The target is MJ1511, an uncharacterized protein from Methanocaldococcus jannaschii: MAEFVPAETIEVVKKNCPEFYEAVANLQKEVFSGKKLDEKMQRLVLLAVVATLGDEKAVKRQTKKLMEMGATIEEIQDVMKVVYIGAGMPRFIKAVEAILEVAGDQC

The starting binder is an antibody Fv: VH: QITLKESGPTLVKPTQTLTLTCTFSGFSLSTSNVAVSWIRQPPGKALEWLALILGIFFKRNNPSLKSRLTVTKDTSKNQVVLTMTNMDPVDTATYYCARRGGKRGFAYWGQGTLVTVSS VL: DIQMTQSPSSLSTSVGDRVTITCRASQGISNKLAWYQQKPGKAPKLLIYEASSLQSGVASRFSGSGSGTDFTFTISSLQPEDVATYFCQQRDKMTYTFGQGTKLEIK

Computed backbone of the complex, before any changes:
């Protein structure tokens, strides 16, 4: 849930739908447990998914998390090549701009 | 300690292409997420930002000069290269490379190189 | 494009005096502003970042304030070594513009 929605929406769900919130939180914990792909690799995959969806805010959140986890700009470049091939130029451009904005605050 | 050093020609003729190289020591472009900028200063005038590069897809040129500028990164040599086409005497300036310290603005600068454009 | 207007363009004052330089952005830039000192023949030196944060190794007599469009740089007590040109720089949206500078001299 936190990976895909604004923080204020998450607080509304947590307060009003606590069982649903906990179920989603447990799902996210299992997803990112990293049995074969470690969490960094799983989040690189997630970056491609949210970039393909055109979700600028999610792209920024995942980029920030990835850089905090030690992902290099070269790793993120490889993900963006996949986004270009799979989702085309408009999604690629939107994602690149969002990533560059995060880099402006962290690099 | 982090250092940046600009290198390239100090004299170019009008219409020629300028190529400047910024060489880094004290950090690695291949393992560091660092945006590097080129900035120039005509004698006695204000600084003008030219371009930045973080990666192949993550770069931006000053819109007023966009078509004249190309910036590239060579991680194997720990270098960033600026190419500026169609030089004119008004482009005479000291050219700096600089990097940010995160949210701290440009904390690291090269010494600068004066490029004179004249016939 | 965000224009940065500095005032005054030059200033001559005495050792020990308080110095105030202002910078105005043509549109809001939050706190994304830095102040630099530049001595003749030298690269600029970062003094203040994020409008008010003092860069490491910079004397405490230097300070900055402001947010949005109006920013102020202050030297609490001018020293002889502070003779230089001072300028602001905005970093909003990964486009950087610099103020035209203020040349500071001692009477």
């Amino acid at each position: 849930m936190a990976e895909f929605v604004p923080a204020e929406t998450i607080e509304v769900v947590k307060k009003n739908c606590p069982e649903f919130y906990e179920a989603v939180a447990n799902l996210q914990k299992e997803v990112f447990s990293g049995k074969k792909l470690d969490e960094k690799m799983q989040r690189l995959v997630l970056l491609a998914v949210v970039a393909t969806l055109g979700d600028e805010k999610a792209v920024k959140r995942q980029t920030k998390k990835l850089m905090e986890m030690g992902a290099t700009i070269e790793e993120i470049q490889d993900v963006m090549k996949v986004v270009y091939i799979g989702a085309g130029m408009p999604r690629f451009i939107k994602a690149v701009e969002a990533i560059l904005e995060v880099a402006g605050d962290q690099c | 300690q982090i250092t940046l050093k600009e290198s390239g020609p100090t004299l170019v003729k009008p219409t020629q292409t300028l190529t400047l190289t910024c060489t880094f020591s004290g950090f690695s472009l291949s393992t560091s997420n660092v945006a590097v900028s080129w900035i120039r200063q005509p004698p006695g005038k204000a600084l003008e930002w030219l371009a930045l590069i973080l990666g192949i897809f993550f770069k931006r040129n000053n819109p007023s000069l966009k078509s004249r500028l190309t910036v590239t990164k060579d991680t194997s040599k720990n270098q960033v290269v600026l190419t500026m086409t169609n030089m004119d005497p008004v482009d005479t300036a000291t050219y700096y490379c600089a990097r940010r310290g995160g949210k701290r603005g440009f904390a690291y600068w090269g010494q600068g190189t004066l490029v004179t454009v004249s016939s | 494009d965000i224009q940065m207007t500095q005032s005054p363009s030059s200033l001559s004052t005495s050792v020990g005096d308080r110095v105030t330089i202002t910078c105005r952005a043509s549109q809001g830039i939050s706190n994304k502003l830095a102040w630099y000192q530049q001595k003749p023949g030298k690269a600029p030196k970062l003094l203040i970042y994020e409008a008010s944060s003092l860069q490491s190794g910079v004397a405490s007599r230097f300070s900055g304030s402001g947010s949005g469009t109006d920013f102020t740089f202050t030297i609490s007590s001018l020293q002889p070594e502070d003779v230089a040109t001072y300028f602001c720089q905005q970093r909003d949206k990964m486009t950087y513009t610099f103020g035209q500078g203020t040349k500071l001299e001692i009477k």

HC and LC mark the antibody's heavy and light chains, each numbered sequentially, and unlabelled residues belong to the target. Every structure and binding change here is a computed prediction rather than a measurement.

The site is mostly helical. In CDR-H2, HC F57 and HC F58 cover a largely hydrophobic surface that includes I73, M80, F92, V96 and L100, with HC L54 alongside. HC N33 hydrogen-bonds to the backbone of A71 and I73, and HC R100 to that of G104. Salt bridges join HC K73 to E74 and LC R91 to D105. Each mutant is compared with its parent, the best design so far.

HC I56E + LC M94Q leaves predicted binding about the same. HC 56 bonds to Q77 through its backbone, which glutamate does just as isoleucine did. LC 94 gives up methionine's contacts with L100 and G104. Neither mutation is kept.

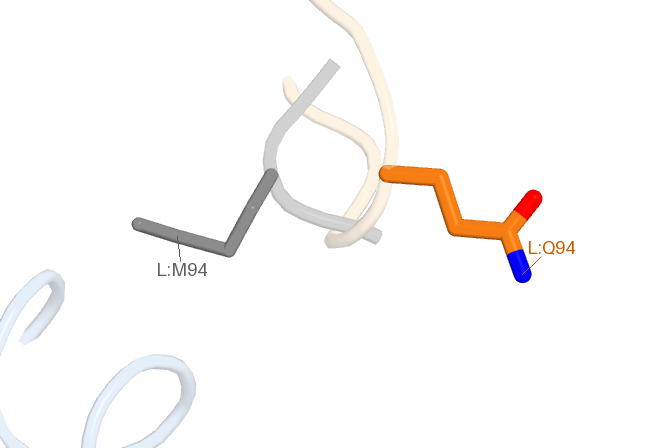
LC M94Q is overlaid on the new pose, old side chain gray and new orange, with no target residue (blue in other close-ups) near enough to draw. These views use one predicted model apiece and draw its polar contacts as dashes; only those that persist from model to model count as bonds in the text.

HC I56F + HC G105S + LC S30D also makes no appreciable predicted difference. The backbone bond to Q77 persists, and the other two positions make no stable contact before or after. The parent stays.

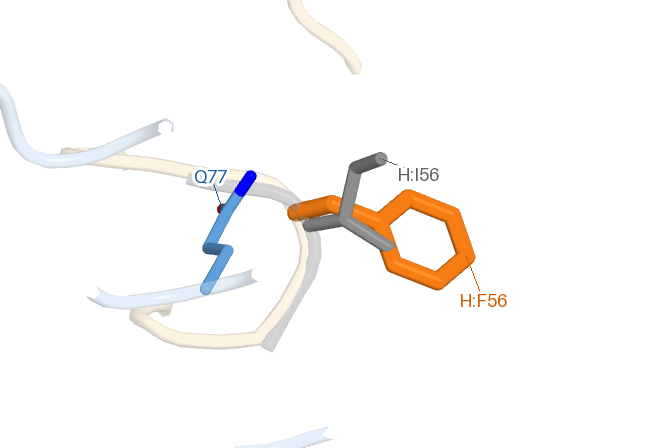
HC I56F is shown beside Q77.

HC I56D + HC R100K + HC A107L is predicted to improve binding and becomes the parent. Lysine keeps arginine's bond to G104 and also lies against C107. HC D56 holds Q77, now joined by the HC F57 backbone, while HC L107 makes no lasting contact. The added contacts may explain the gain, but no single mutation can be credited.

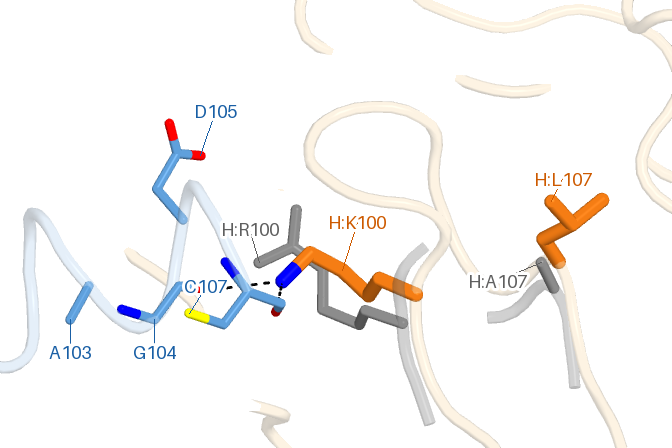
HC R100K and HC A107L appear with A103, G104, D105 and C107.

HC L29K + HC V34F + HC A35N + HC K59W gives a predicted loss. Asparagine reaches the G104 backbone, but HC 29 and HC 34 lose their faint contacts with E74 and C107, and the salt bridge to E74 disappears. HC 29 usually points inward, so a charge there may unsettle the loop.

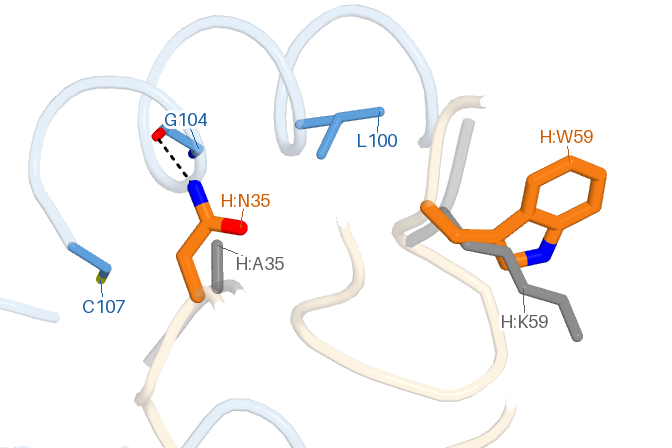
HC A35N and HC K59W are shown with L100, G104 and C107.

HC A35E + HC D56Y + HC F57Q is predicted to impair binding severely. No reliable bound arrangement emerges, so the new contacts are unknown. One plausible cause is that polar glutamine replaces a ring that rested on Q77, M80, K81 and F92.

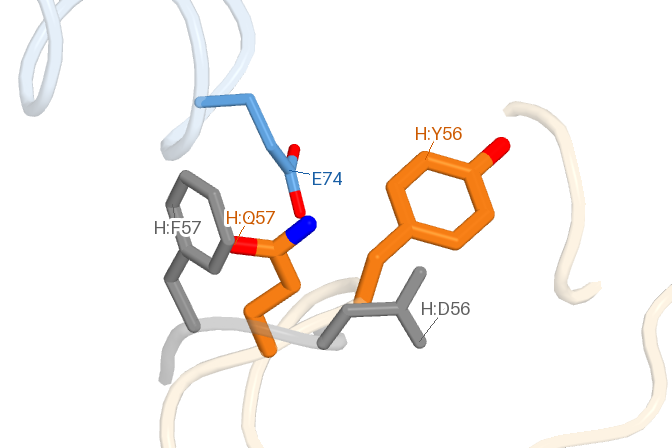
HC F57Q and HC D56Y appear with E74, the parent overlaid on the new pose.

HC A35L + HC D56W + HC G101E + HC L107A is predicted to be roughly neutral and is not kept. HC L35 reaches G104, where alanine only grazed C107, but HC F57 loses M80 and its bond to Q77. These changes may offset each other.

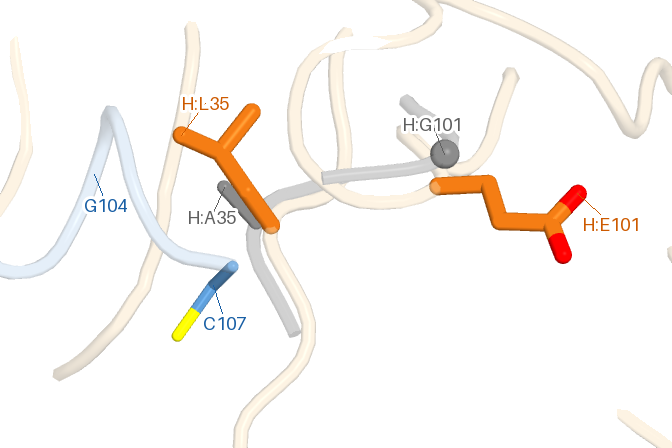
HC A35L and HC G101E are shown with G104 and C107.

HC F58W + HC K59W + LC M94F brings a large predicted loss. HC W58 adds I76, M80 and a bond to the V96 backbone, and LC F94 adds E101. Yet the salt bridges to E74 and D105 both vanish. Bigger rings may touch more while spoiling the fit elsewhere.

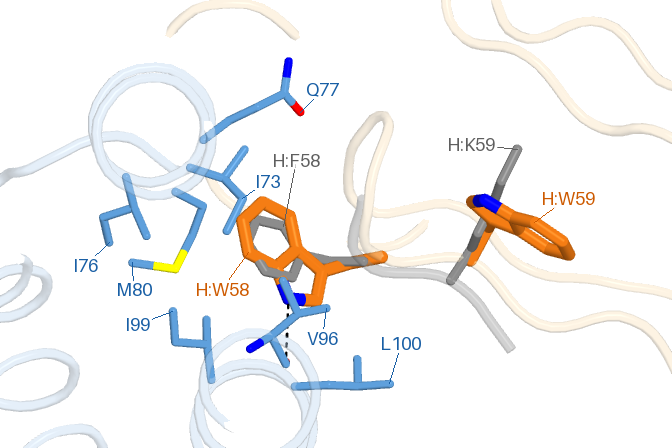
HC F58W and HC K59W appear with target residues including I76, M80, V96 and L100.

With HC V34L + HC L54I, predicted binding falls sharply. HC 54 trades C107 for L100 and A103, and HC L34 settles against C107. Meanwhile HC F57 loses M80, and HC K103 approaches the similarly charged K64. Even conservative swaps seem able to reposition the loops.

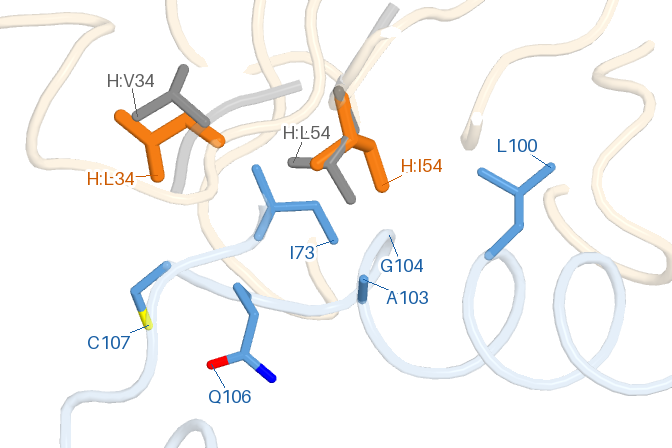
HC L54I and HC V34L are shown with target residues including I73, L100, A103 and C107.

HC N33V + HC A35F + LC Y96L is predicted to impair binding greatly. The complex is too uncertain to read contacts from. Valine cannot make asparagine's side-chain hydrogen bonds to A71 and I73, and phenylalanine may crowd the space near C107.

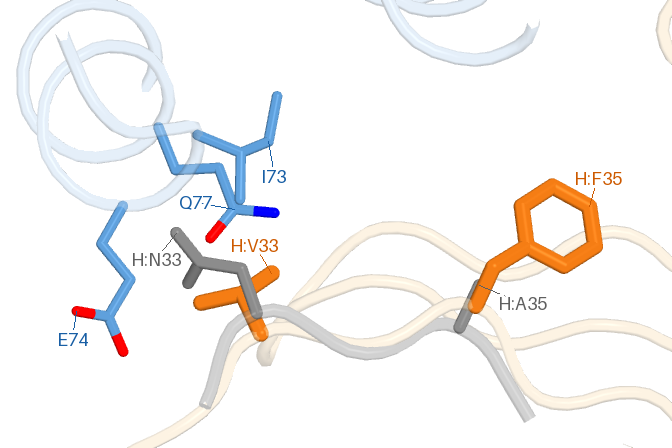
HC N33V and HC A35F appear with I73, E74 and Q77, the parent overlaid on the new pose.

HC V34I + HC K59I + HC K100F produces a large predicted loss too. Phenylalanine only brushes L100 and G104, losing lysine's hydrogen bond and its C107 contact. The antibody shifts and HC F57 leaves M80, suggesting that a hydrogen-bond donor at HC 100 helps hold it in place.

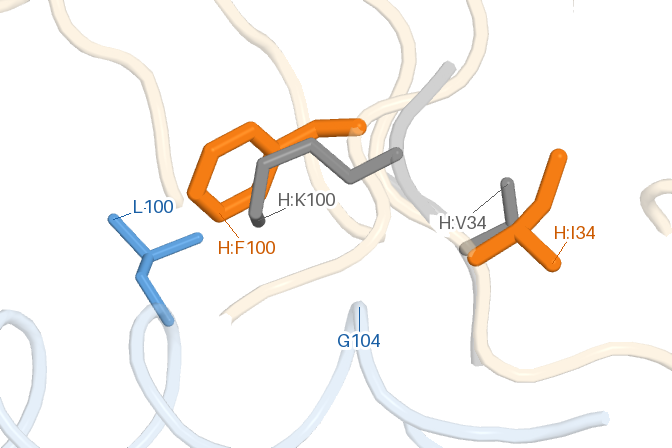
HC K100F and HC V34I appear with L100 and G104, the parent overlaid on the new pose.

HC R60K + HC R104K + LC D92Y + LC M94Q yields a slight predicted gain, and all four carry forward. Glutamine gives up L100 but hydrogen-bonds to D105 and the E101 backbone. HC 60 exchanges a salt bridge to E97 for contact with L100, while the other two positions remain unengaged. LC Q94 made no such bonds in the first mutant, so its role seems to depend on its surroundings.

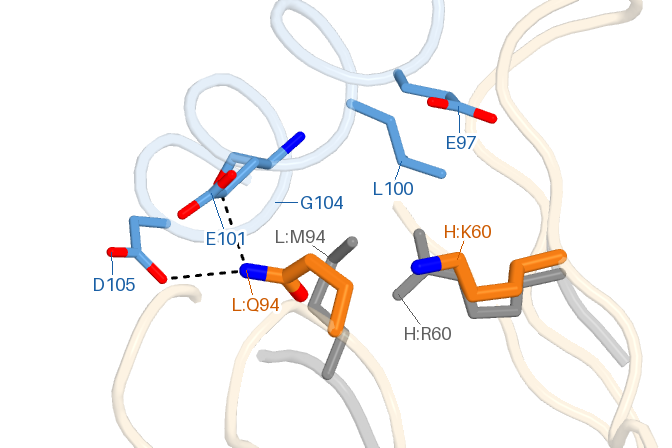
LC M94Q and HC R60K are shown with E97, L100, E101, G104 and D105.

HC G55L + HC F57I is predicted to impair binding badly. Leucine gains contact with I73, E74 and Q77, but isoleucine misses M80, K81 and V96, all of which the ring reached. Hydrophobicity alone may not be enough at HC 57, and replacing glycine may also strain the turn.

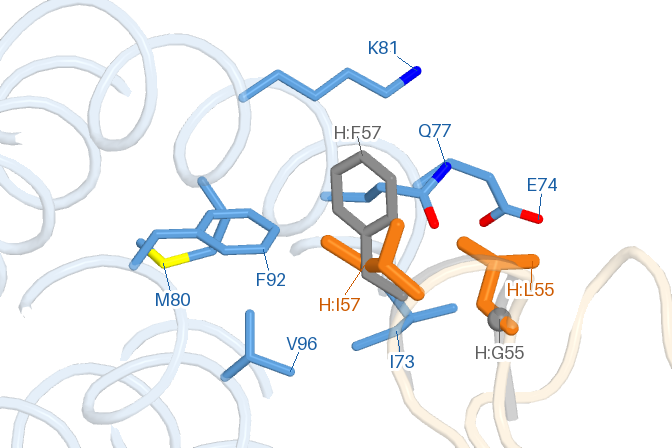
HC F57I and HC G55L appear with target residues including I73, Q77, M80 and F92.

For HC F57M + HC K100H + HC K103H + LC K93N, the predicted loss is again large. The histidines bond to G104 and D105, but methionine fails to keep M80 and V96. This again points to the missing ring, though the mutations are not separated.

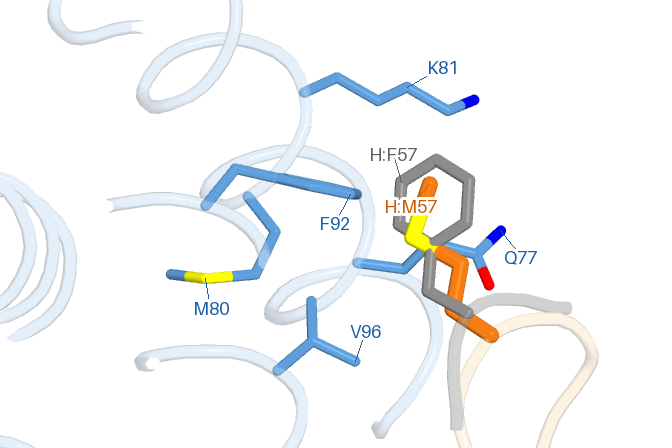
HC F57M is shown with Q77, M80, K81, F92 and V96.

HC A35L + LC R91G is predicted to improve binding slightly, making it the new parent. Leucine rests on G104, and HC L52 and HC L54 close in on L100. Glycine removes a salt bridge to D105, but HC K100 forms one instead. Snugger packing with that charge still paired may account for the gain.

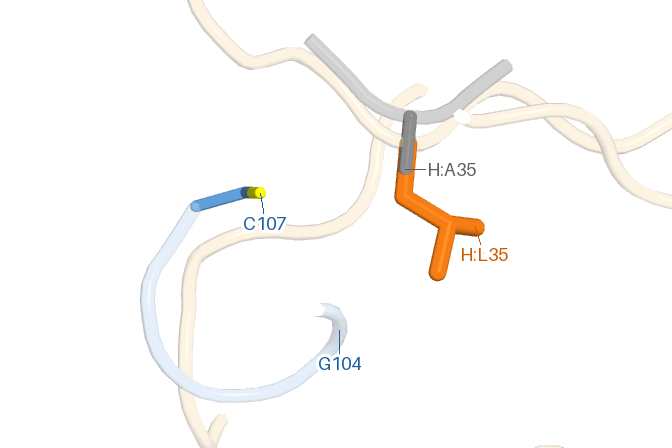
HC A35L appears with G104 and C107.

HC L35G + HC D56E + HC G101E + LC Y92D comes out as a predicted loss. Without a side chain, HC 35 leaves G104 and only grazes C107. HC L52 and HC F58 lose L100, and the E74 salt bridge breaks. Extra negative charge may also suit this acidic site poorly.

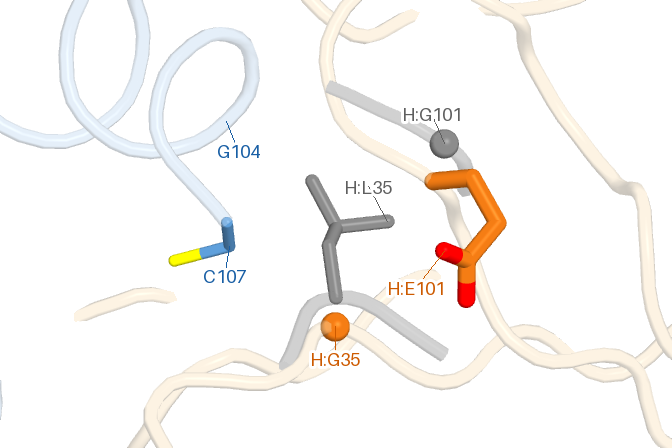
HC L35G and HC G101E are shown with G104 and C107.

HC S30A + HC L35M + HC D56E + LC G91Y leaves predicted binding essentially level, so the parent stays. Methionine keeps leucine's G104 contact and adds A103, while glutamate makes an extra bond to Q77. HC L54 loses A103 and HC F58 loses L100, perhaps cancelling those additions.

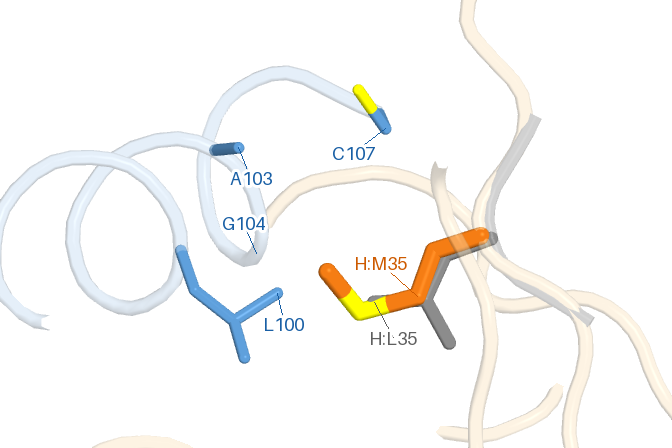
HC L35M appears with L100, A103, G104 and C107.

HC D56H + HC F58L is predicted to impair binding. Histidine keeps the backbone bond to Q77, and leucine touches the same residues as phenylalanine. Apart from HC F57 losing M80, the contacts offer little explanation.

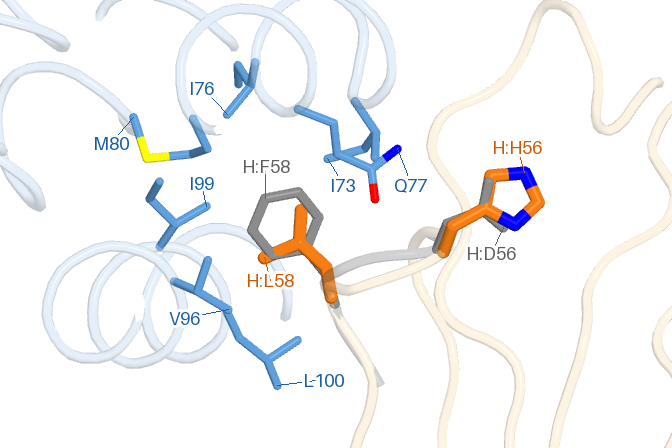
HC F58L and HC D56H are shown with target residues including I73, Q77, V96 and L100.

The best design overall carries HC A35L + HC I56D + HC R60K + HC R100K + HC R104K + HC A107L + LC R91G + LC D92Y + LC M94Q, a large predicted gain over the start, with a confidently modelled interface.

Its sequence is: VH: QITLKESGPTLVKPTQTLTLTCTFSGFSLSTSNVLVSWIRQPPGKALEWLALILGDFFKKNNPSLKSRLTVTKDTSKNQVVLTMTNMDPVDTATYYCARKGGKKGFLYWGQGTLVTVSS VL: DIQMTQSPSSLSTSVGDRVTITCRASQGISNKLAWYQQKPGKAPKLLIYEASSLQSGVASRFSGSGSGTDFTFTISSLQPEDVATYFCQQGYKQTYTFGQGTKLEIK

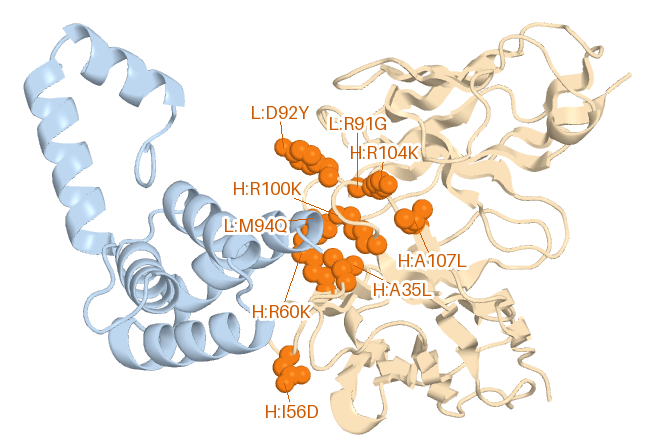
The whole final complex shows the target in pale blue and the binder in pale orange, with side chains changed from the start as orange spheres.

The predictions favor a hydrophobic center built on two phenylalanines: HC F57 against M80 and F92, and HC F58 against I73, V96, I99 and L100. Every mutant replacing either fares worse, though always alongside other mutations. Leucines at HC 35, HC 52 and HC 54 extend the packing toward L100 and G104.

Around that center, they favor polar partners: asparagine at HC 33 for the A71 and I73 backbone, lysine at HC 73 for E74, lysine at HC 100 for G104 and D105, and, with suitable neighbours, glutamine at LC 94 for E101 and D105. HC 56 works through its backbone and appears to tolerate varied side chains. The changes to avoid are those that shrink or enlarge the central rings, remove hydrogen-bond donors at HC 33 or HC 100, or add contacts at the cost of leaving E74 unpaired.